The target is a DUF397 domain-containing protein from Actinomycetota, possibly a single domain of it: MSSDTSWIMSSRSTGNGGSCVEARRHDGLIEVRNSKARQAGTVQFTTEEWDSFLYGAKRGEFDRLLGD

The starting design is an 82-residue minibinder: SFSLNIKFDPKNPILFAILAIALMGSMDEEQLEELLRLLERAMRELEEAGAPEHERRMVRQAYNVARVQLEEVRRENAEAAQ

Backbone model:
């Protein structure tokens, strides 16, 4: 029911040429890929799974997992 | 040397799959080989725990993506050596 979108790239990646997470809605799922590995494919999530992840990320719940 | 700073938690396979995707684009051949070993172990742990298909699917998809990326990095390395 929800419309497909184009790929959305994290704004952090545009400044450094580094690896970036890209995401889109496609065929009712959220697809995720890496901008330096687009040909490798995607991992798919339901919108509920994606919403759950975004909720935790926006609250900083995963920030301690960043390595040095 | 490889320093992947994540651990698989079978209660949160979404986070693990996303972290694998986020990190793989900057990994070299050795790091991708270690990532594949971690993803294989995660798949086995989910199977042994009787995890539902959707949790197994996302880790399996991350494994497949990482494997294709490793093949590409190996090809690039072989071309650079010629």
């Amino acid at each position: 029911m929800s419309s497909d979108t184009s790929w959305i790239m994290s704004s952090r990646s545009t400044g450094n040429g580094g690896s970036c997470v890209e995401a889109r809605r496609h065929d009712g799922l959220i697809e995720v890929r890496n901008s330096k590995a687009r040909q490798a494919g995607t991992v798919q999530f339901t919108t509920e799974e994606w919403d759950s992840f975004l909720y935790g990320a926006k609250r900083g719940e995963f920030d301690r997992l960043l390595g040095d | 040397s490889f320093s992947l700073n994540i651990k698989f938690d079978p209660k949160n396979p979404i986070l693990f799959a996303i972290l694998a995707i986020a990190l793989m684009g900057s990994m070299d051949e050795e790091q991708l080989e270690e990532l594949l070993r971690l993803l294989e172990r995660a798949m086995r742990e989910l199977e042994e725990a009787g995890a539902p298909e959707h949790e197994r699917r996302m880790v399996r998809q991350a494994y497949n993506v990482a494997r294709v990326q490793l093949e590409e990095v190996r090809r690039e390395n072989a071309e650079a050596a010629q």

The site combines a hydrophobic patch, formed by target F45, F53, F62 and L65, with strands and loops that offer hydrogen bonds. Helix 1 of the binder lays I14, L15 and I18 on the patch, while the backbone at I21 and A22 bonds to the target around S19 and N34. Helix 3 runs along the target from A37 to E49, with binder Q61 bonding to target Q44.

All structures and changes in binding described here are computed from modelled interfaces, and none is measured. Each round makes replacements in the parent sequence, the best binder design up to that point.

## Round 1: positions 24 and 26

M24->I and S26->D, both in helix 1, are together predicted to strengthen binding. The old residues only graze the target, whereas I24 rests against target N34 and A37. D26 hydrogen-bonds to target T14 and S19, lies against G18 and forms a salt bridge with K36. A carboxylate suits this cluster of hydroxyl groups and positive charge. Both replacements enter the parent sequence.

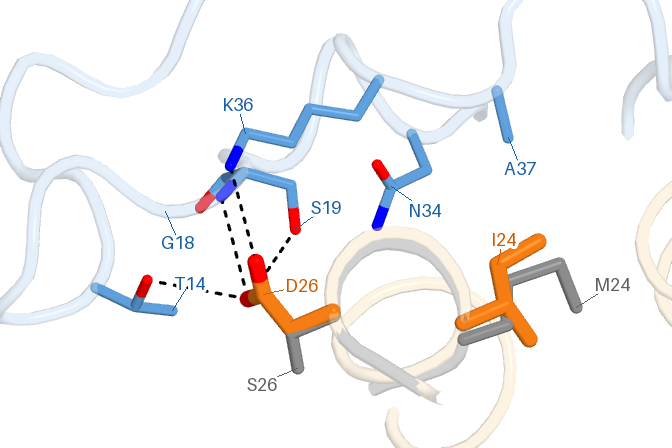
M24->I and S26->D beside target T14, S19, N34, K36 and A37, with old side chains gray, new ones orange and target residues blue. Dashes in these pictures mark polar contacts in a single prediction; a bond that most other predictions lack is treated as absent in the text.

## Round 2: positions 54 and 57

H54->Y with R57->V in helix 3 is expected to reduce affinity and is not kept. In the parent, H54 hydrogen-bonds to target E49, while R57 pairs with the same carboxylate and bonds to the backbone of target Q44. The variant cannot be placed reliably, plausibly because the acidic residue loses its partners.

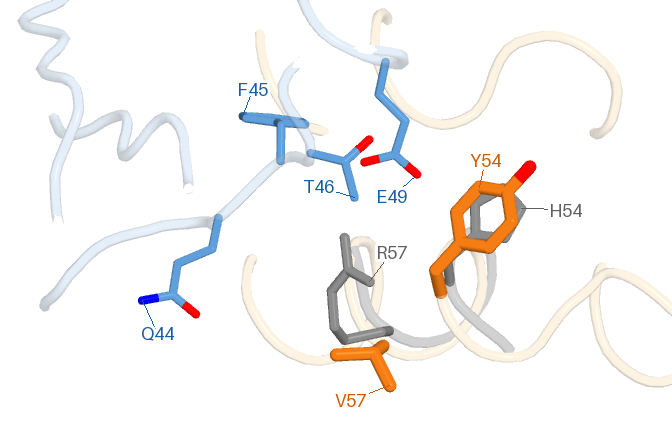
H54->Y and R57->V near target Q44, F45, T46 and E49.

## Round 3: position 26

With the reversion D26->S, predicted affinity is far lower. Serine cannot reproduce the salt bridge to target K36 and has less reach toward T14 and S19, and no dependable binding mode emerges. Since binder I24 is still present, the aspartate appears essential to the gain in round 1. It stays.

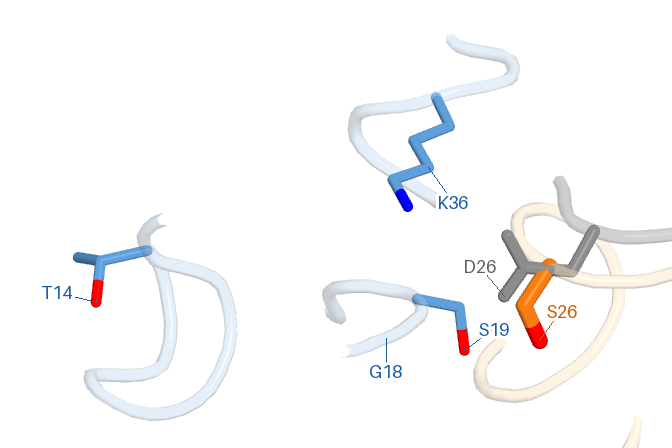
D26->S with target T14, G18, S19 and K36.

## Round 4: positions 21 and 25

The helix 1 pair I21->Y and G25->Y scores far below the parent sequence and is discarded. I21 normally sits against target V32, R33, N34 and V43, and G25 skims target S19, N34 and K36. Two aromatic rings may prevent this close approach, although the variant's placement is uncertain and neither can be blamed alone.

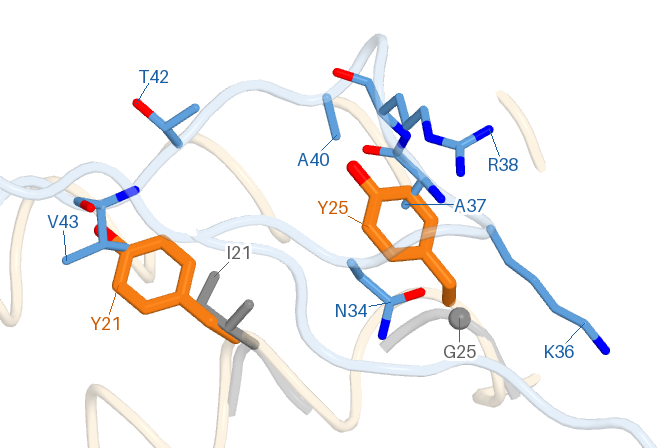
I21->Y and G25->Y laid onto the parent's pose, near target N34, K36, A37 and V43.

## Round 5: positions 24, 61 and 69

Combining I24->T, Q61->W and Q69->V is predicted to weaken binding greatly, so the parent stands. Binder I24 and Q69 both ordinarily touch target A37, and Q61 lies on target V43 while bonding to the backbone and side chain of Q44. Tryptophan is a bulky substitute for that amide, but with no trustworthy complex the cause remains open.

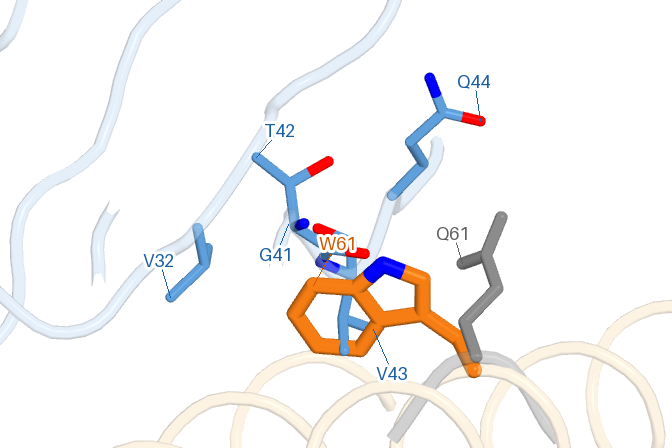
Q61->W superposed on the parent's pose, facing target V32, T42, V43 and Q44.

## Round 6: positions 17 and 61

A17->L with Q61->I is expected to reduce affinity sharply and is dropped. The isoleucine side chain cannot hydrogen-bond to target Q44, and leucine adds bulk where A17, in helix 1, just reaches target V43 and F45. Either could explain why the variant finds no well-defined orientation.

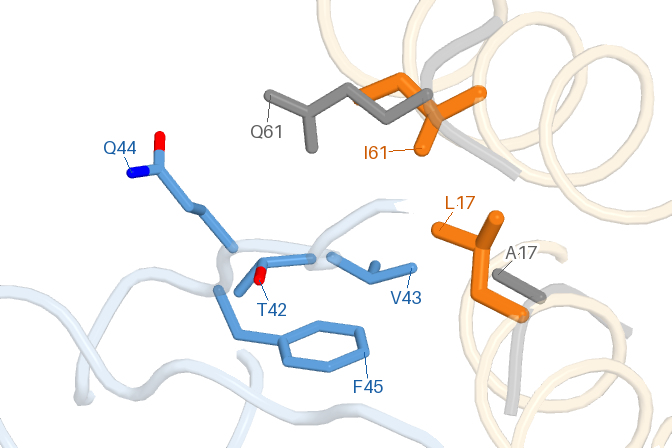
A17->L and Q61->I along target T42, V43, Q44 and F45.

## Round 7: position 25

G25->Q alone scores far below the parent sequence, which keeps its glycine. Helix 1 passes close to target S19, N34 and K36 here, and the variant yields no reliable complex. Glutamine is chemically compatible with these polar neighbours, so lack of room is the likelier problem.

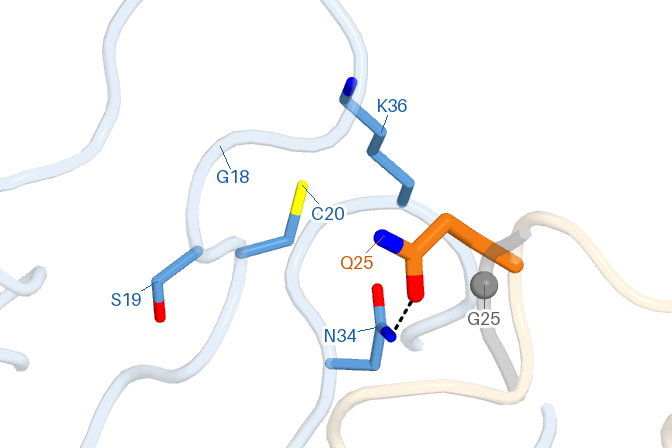
G25->Q beside target G18, S19, N34 and K36.

## Round 8: positions 25 and 65

Predicted affinity is far lower for G25->Y with V65->M, and neither is retained. V65 in helix 3 normally fits against the target loop at A40, G41 and T42, but the variant's contacts cannot be assigned with confidence. Given round 7, bulk at position 25 could suffice for the loss, leaving the effect of methionine unknown.

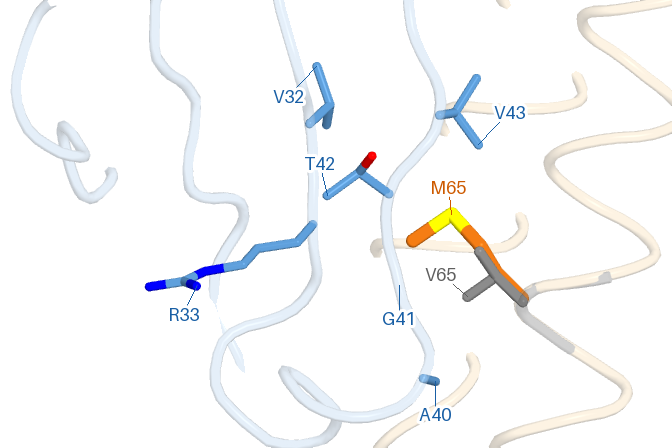
V65->M laid onto the parent's pose, near target A40, G41, T42 and V43.

## Round 9: positions 14, 21 and 22

I14->L, I21->L and A22->G are jointly predicted to weaken binding and are set aside. L14 keeps the same partners, but L21 no longer packs against target R33 and N34, and G22 loses its backbone bond to target N34. Binder Q61 also releases the side chain of target Q44. Altered branching and a more flexible helix may both loosen the fit.

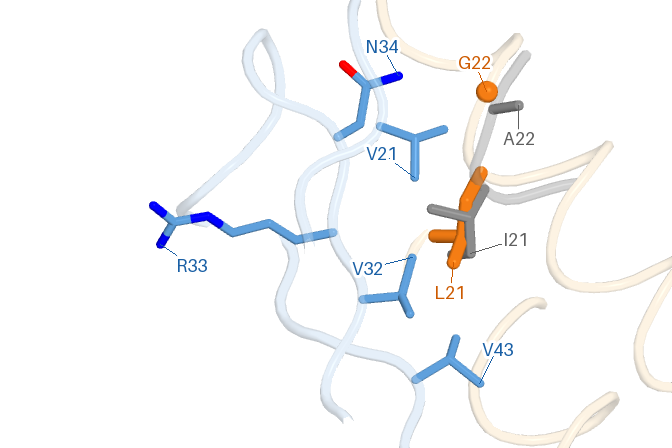
I21->L and A22->G against target V32, R33, N34 and V43.

## Round 10: position 68

V68->R in helix 3 leaves predicted affinity about unchanged. Arginine preserves the contact with target A40 and adds a hydrogen bond to its backbone. The cost of ordering and desolvating a long, charged side chain may cancel that benefit. Valine remains.

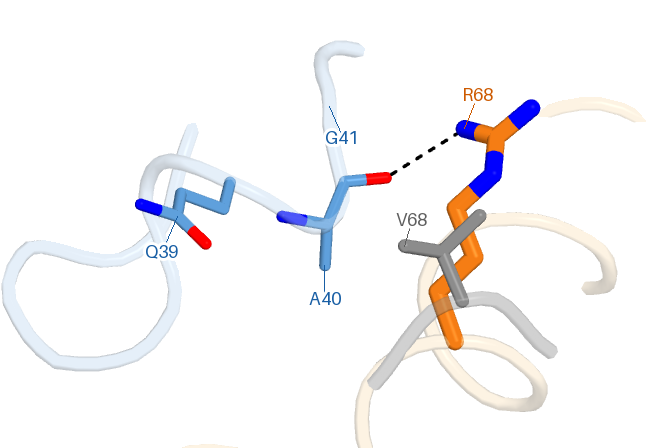
V68->R next to target Q39, A40 and G41.

## Round 11: position 14

I14->M is expected to enhance affinity. Methionine retains the contacts with target F45, E49 and F53 and also reaches W50. Its flexible, sulfur-containing chain probably adapts better to these aromatic rings, outweighing the loss of the bond between binder Q61 and the side chain of target Q44. M14 joins the parent sequence.

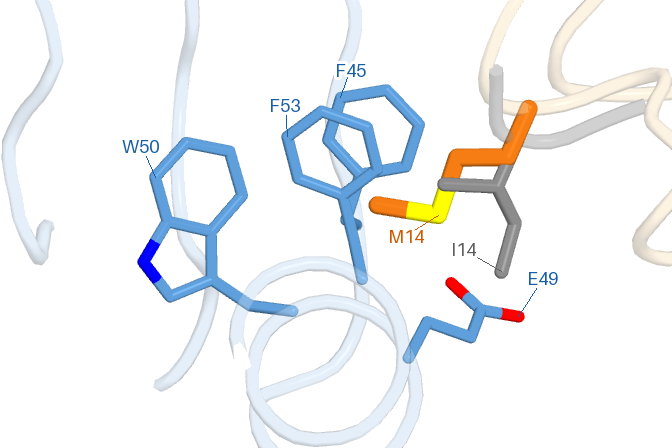
I14->M among target F45, E49, W50 and F53.

## Round 12: positions 12 and 21

N12->L with I21->V scores about level with the parent sequence and is not adopted. In a binder loop, L12 settles onto target F62, which asparagine only brushes. V21 keeps all of isoleucine's partners and the backbone bond to target N34. A smaller beta-branched residue seems tolerable, although opposing effects could be cancelling.

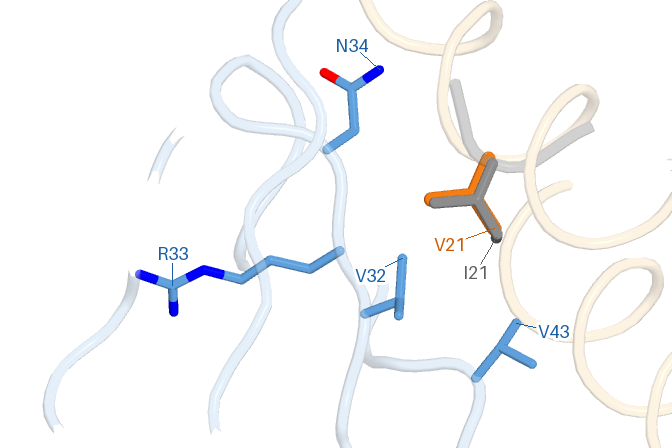
I21->V with target V32, R33, N34 and V43.

## Round 13: positions 26 and 61

D26->S with Q61->N is predicted to weaken binding severely, and the parent is unchanged. S26 gives up the salt bridge to target K36 and the bonds to S19. N61 still touches target V43 but, being a methylene shorter, misses the backbone of Q44. Round 3 suggests that the serine alone could account for the drop.

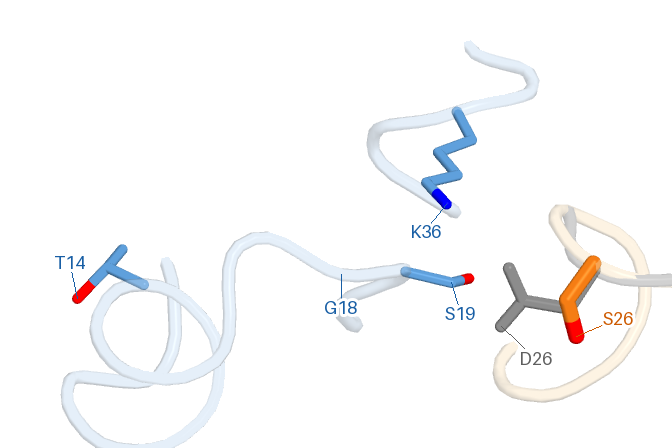
D26->S beside target T14, G18, S19 and K36.

## Round 14: positions 15 and 23

Predicted affinity is higher with L15->P and L23->K, and both are carried forward. P15 adds target F53 to leucine's contacts with F62 and L65, although binder I21 loses target V32. Proline is often accommodated near the start of a helix, where it can offer a compact nonpolar ring. K23, like the leucine before it, hardly meets target N34, but its contribution cannot be separated from the proline's.

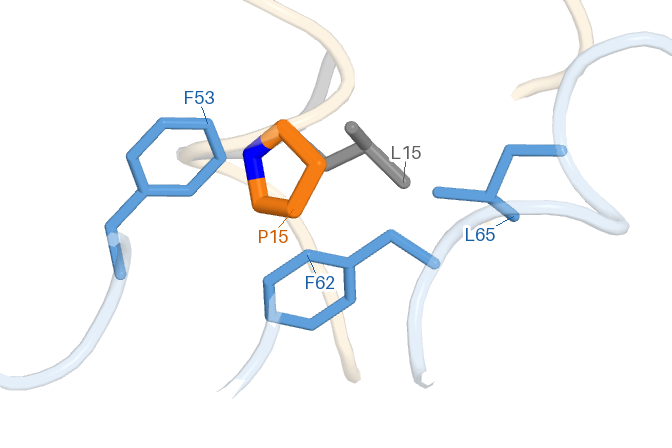
L15->P facing target F53, F62 and L65.

## Round 15: positions 6 and 14

I6->Y with M14->H scores far below the parent sequence and is rejected. Loop residue Y6 makes firmer contact with target L65, and helix 3 gains some packing, but H14 loses target W50 and F53. The likely cause is a polar, less adaptable ring in a hydrophobic patch that methionine fills well.

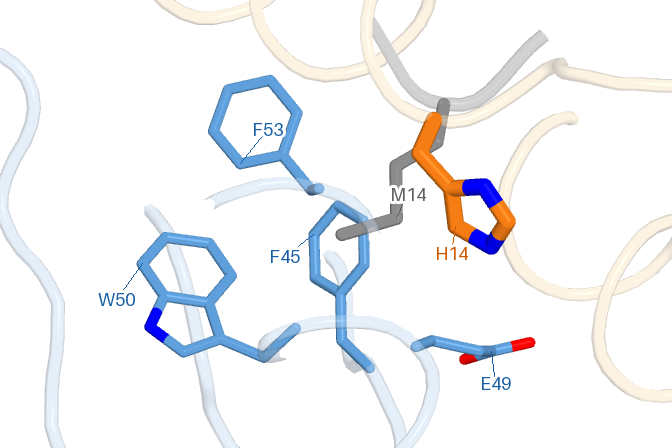
M14->H among target F45, E49, W50 and F53.

## Round 16: position 18

I18->L is expected to reduce affinity, so isoleucine stays. Leucine keeps target F45 and F53 and adds V32 and W50, so the contacts do not explain the result. The beta-branched shape may simply fit with less strain, and touching more residues need not mean packing better.

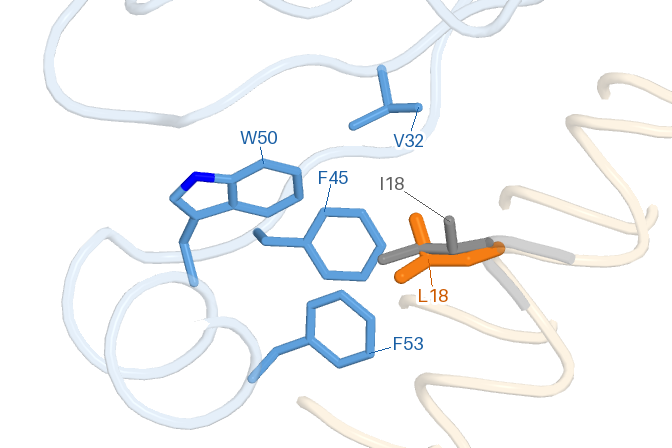
I18->L against target V32, F45, W50 and F53.

## Round 17: position 17

A17->V is predicted to leave binding much the same and is not taken up. Valine meets target V43 and F45, where alanine has no consistent contact. Binder I18, H54 and Q61 gain packing against target V32, E49 and Q44, respectively, while binder I24 loses target A37. The rearrangement brings no evident net benefit.

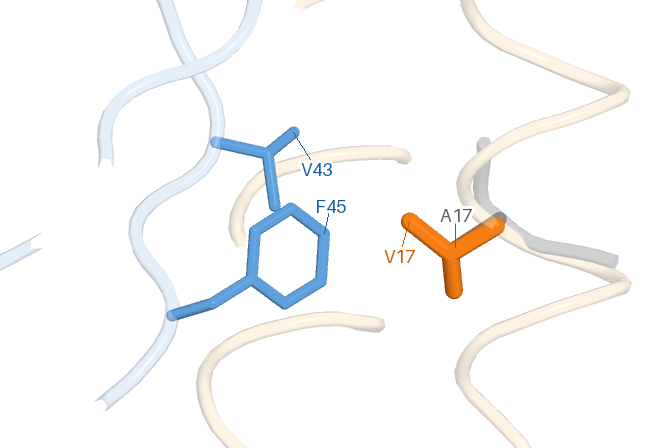
A17->V beside target V43 and F45.

## Round 18: positions 2, 6 and 17

Together, F2->K, I6->L and A17->V score above the parent sequence, and all three are kept. V17 repeats the contacts and accompanying shifts of round 17, and binder P15 loses target L65. Since valine alone is neutral, the loop replacements seem to matter, by themselves or in combination with it. Neither K2 nor L6 steadily touches the target, so the contacts leave the gain unexplained.

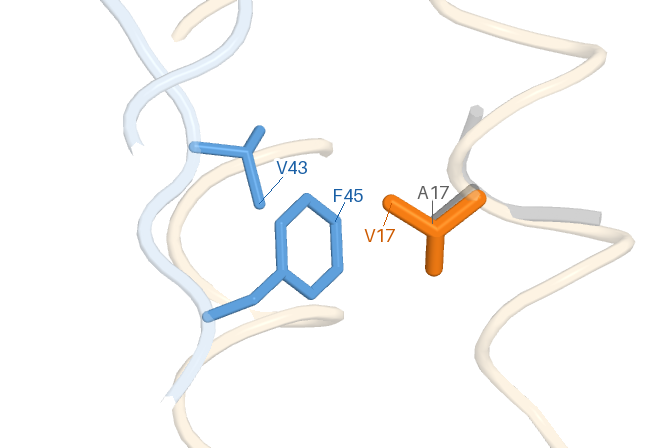
A17->V with target V43 and F45.

## Round 19: positions 7 and 21

K7->V with I21->Y is expected to reduce affinity greatly and is not retained. Loop position 7 only grazes target L65 with either residue. Y21 gains target V32 and keeps the backbone bond to N34 but no longer packs against that residue, while binder V65 loses target T42. The large ring may disturb the seating of both helices, in keeping with round 4.

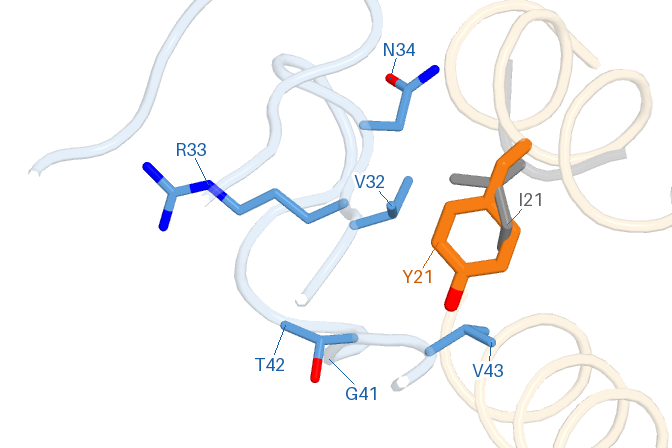
I21->Y near target V32, R33, N34, T42 and V43.

## The resulting design

The best design comes from round 18 and scores far above the start, with a confidently modelled interface. It carries F2->K, I6->L, I14->M, L15->P, A17->V, L23->K, M24->I and S26->D.

Its sequence is: SKSLNLKFDPKNPMPFVILAIAKIGDMDEEQLEELLRLLERAMRELEEAGAPEHERRMVRQAYNVARVQLEEVRRENAEAAQ

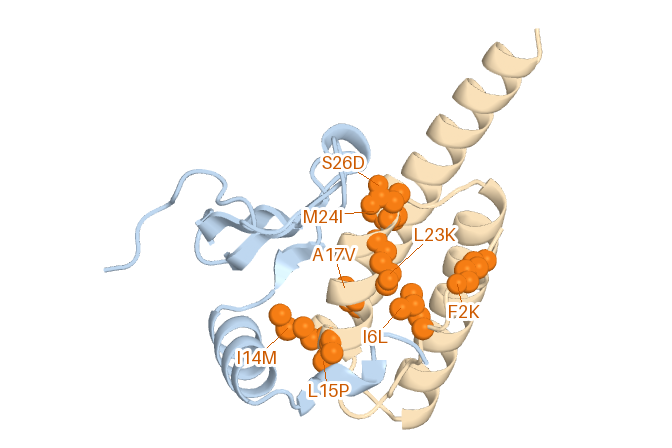
The final complex, with the target pale blue, the binder pale orange and side chains that differ from the start as orange spheres.

The predictions favor a helix 1 that meets the target's aromatic patch with nonpolar side chains of particular shape: flexible methionine at 14 and isoleucine, rather than leucine, at 18. Proline at 15 and valine at 17 fit alongside, though neither shows a benefit in isolation. Further along, the preferred pattern is a beta-branched residue at 21, backbone bonds from 21 and 22 to target N34, glycine at 25, and aspartate at 26 to engage target S19 and K36. Single replacements give the strongest evidence for those last two positions.

On helix 3, the favored designs keep glutamine at 61 to bond with target Q44, histidine and arginine at 54 and 57 near target E49, and valine at 65 against the target loop, although these preferences rest on combined replacements. The predictions argue against bulk at binder position 25, an aromatic ring at 21, a polar ring at 14 and loss of the negative charge at 26.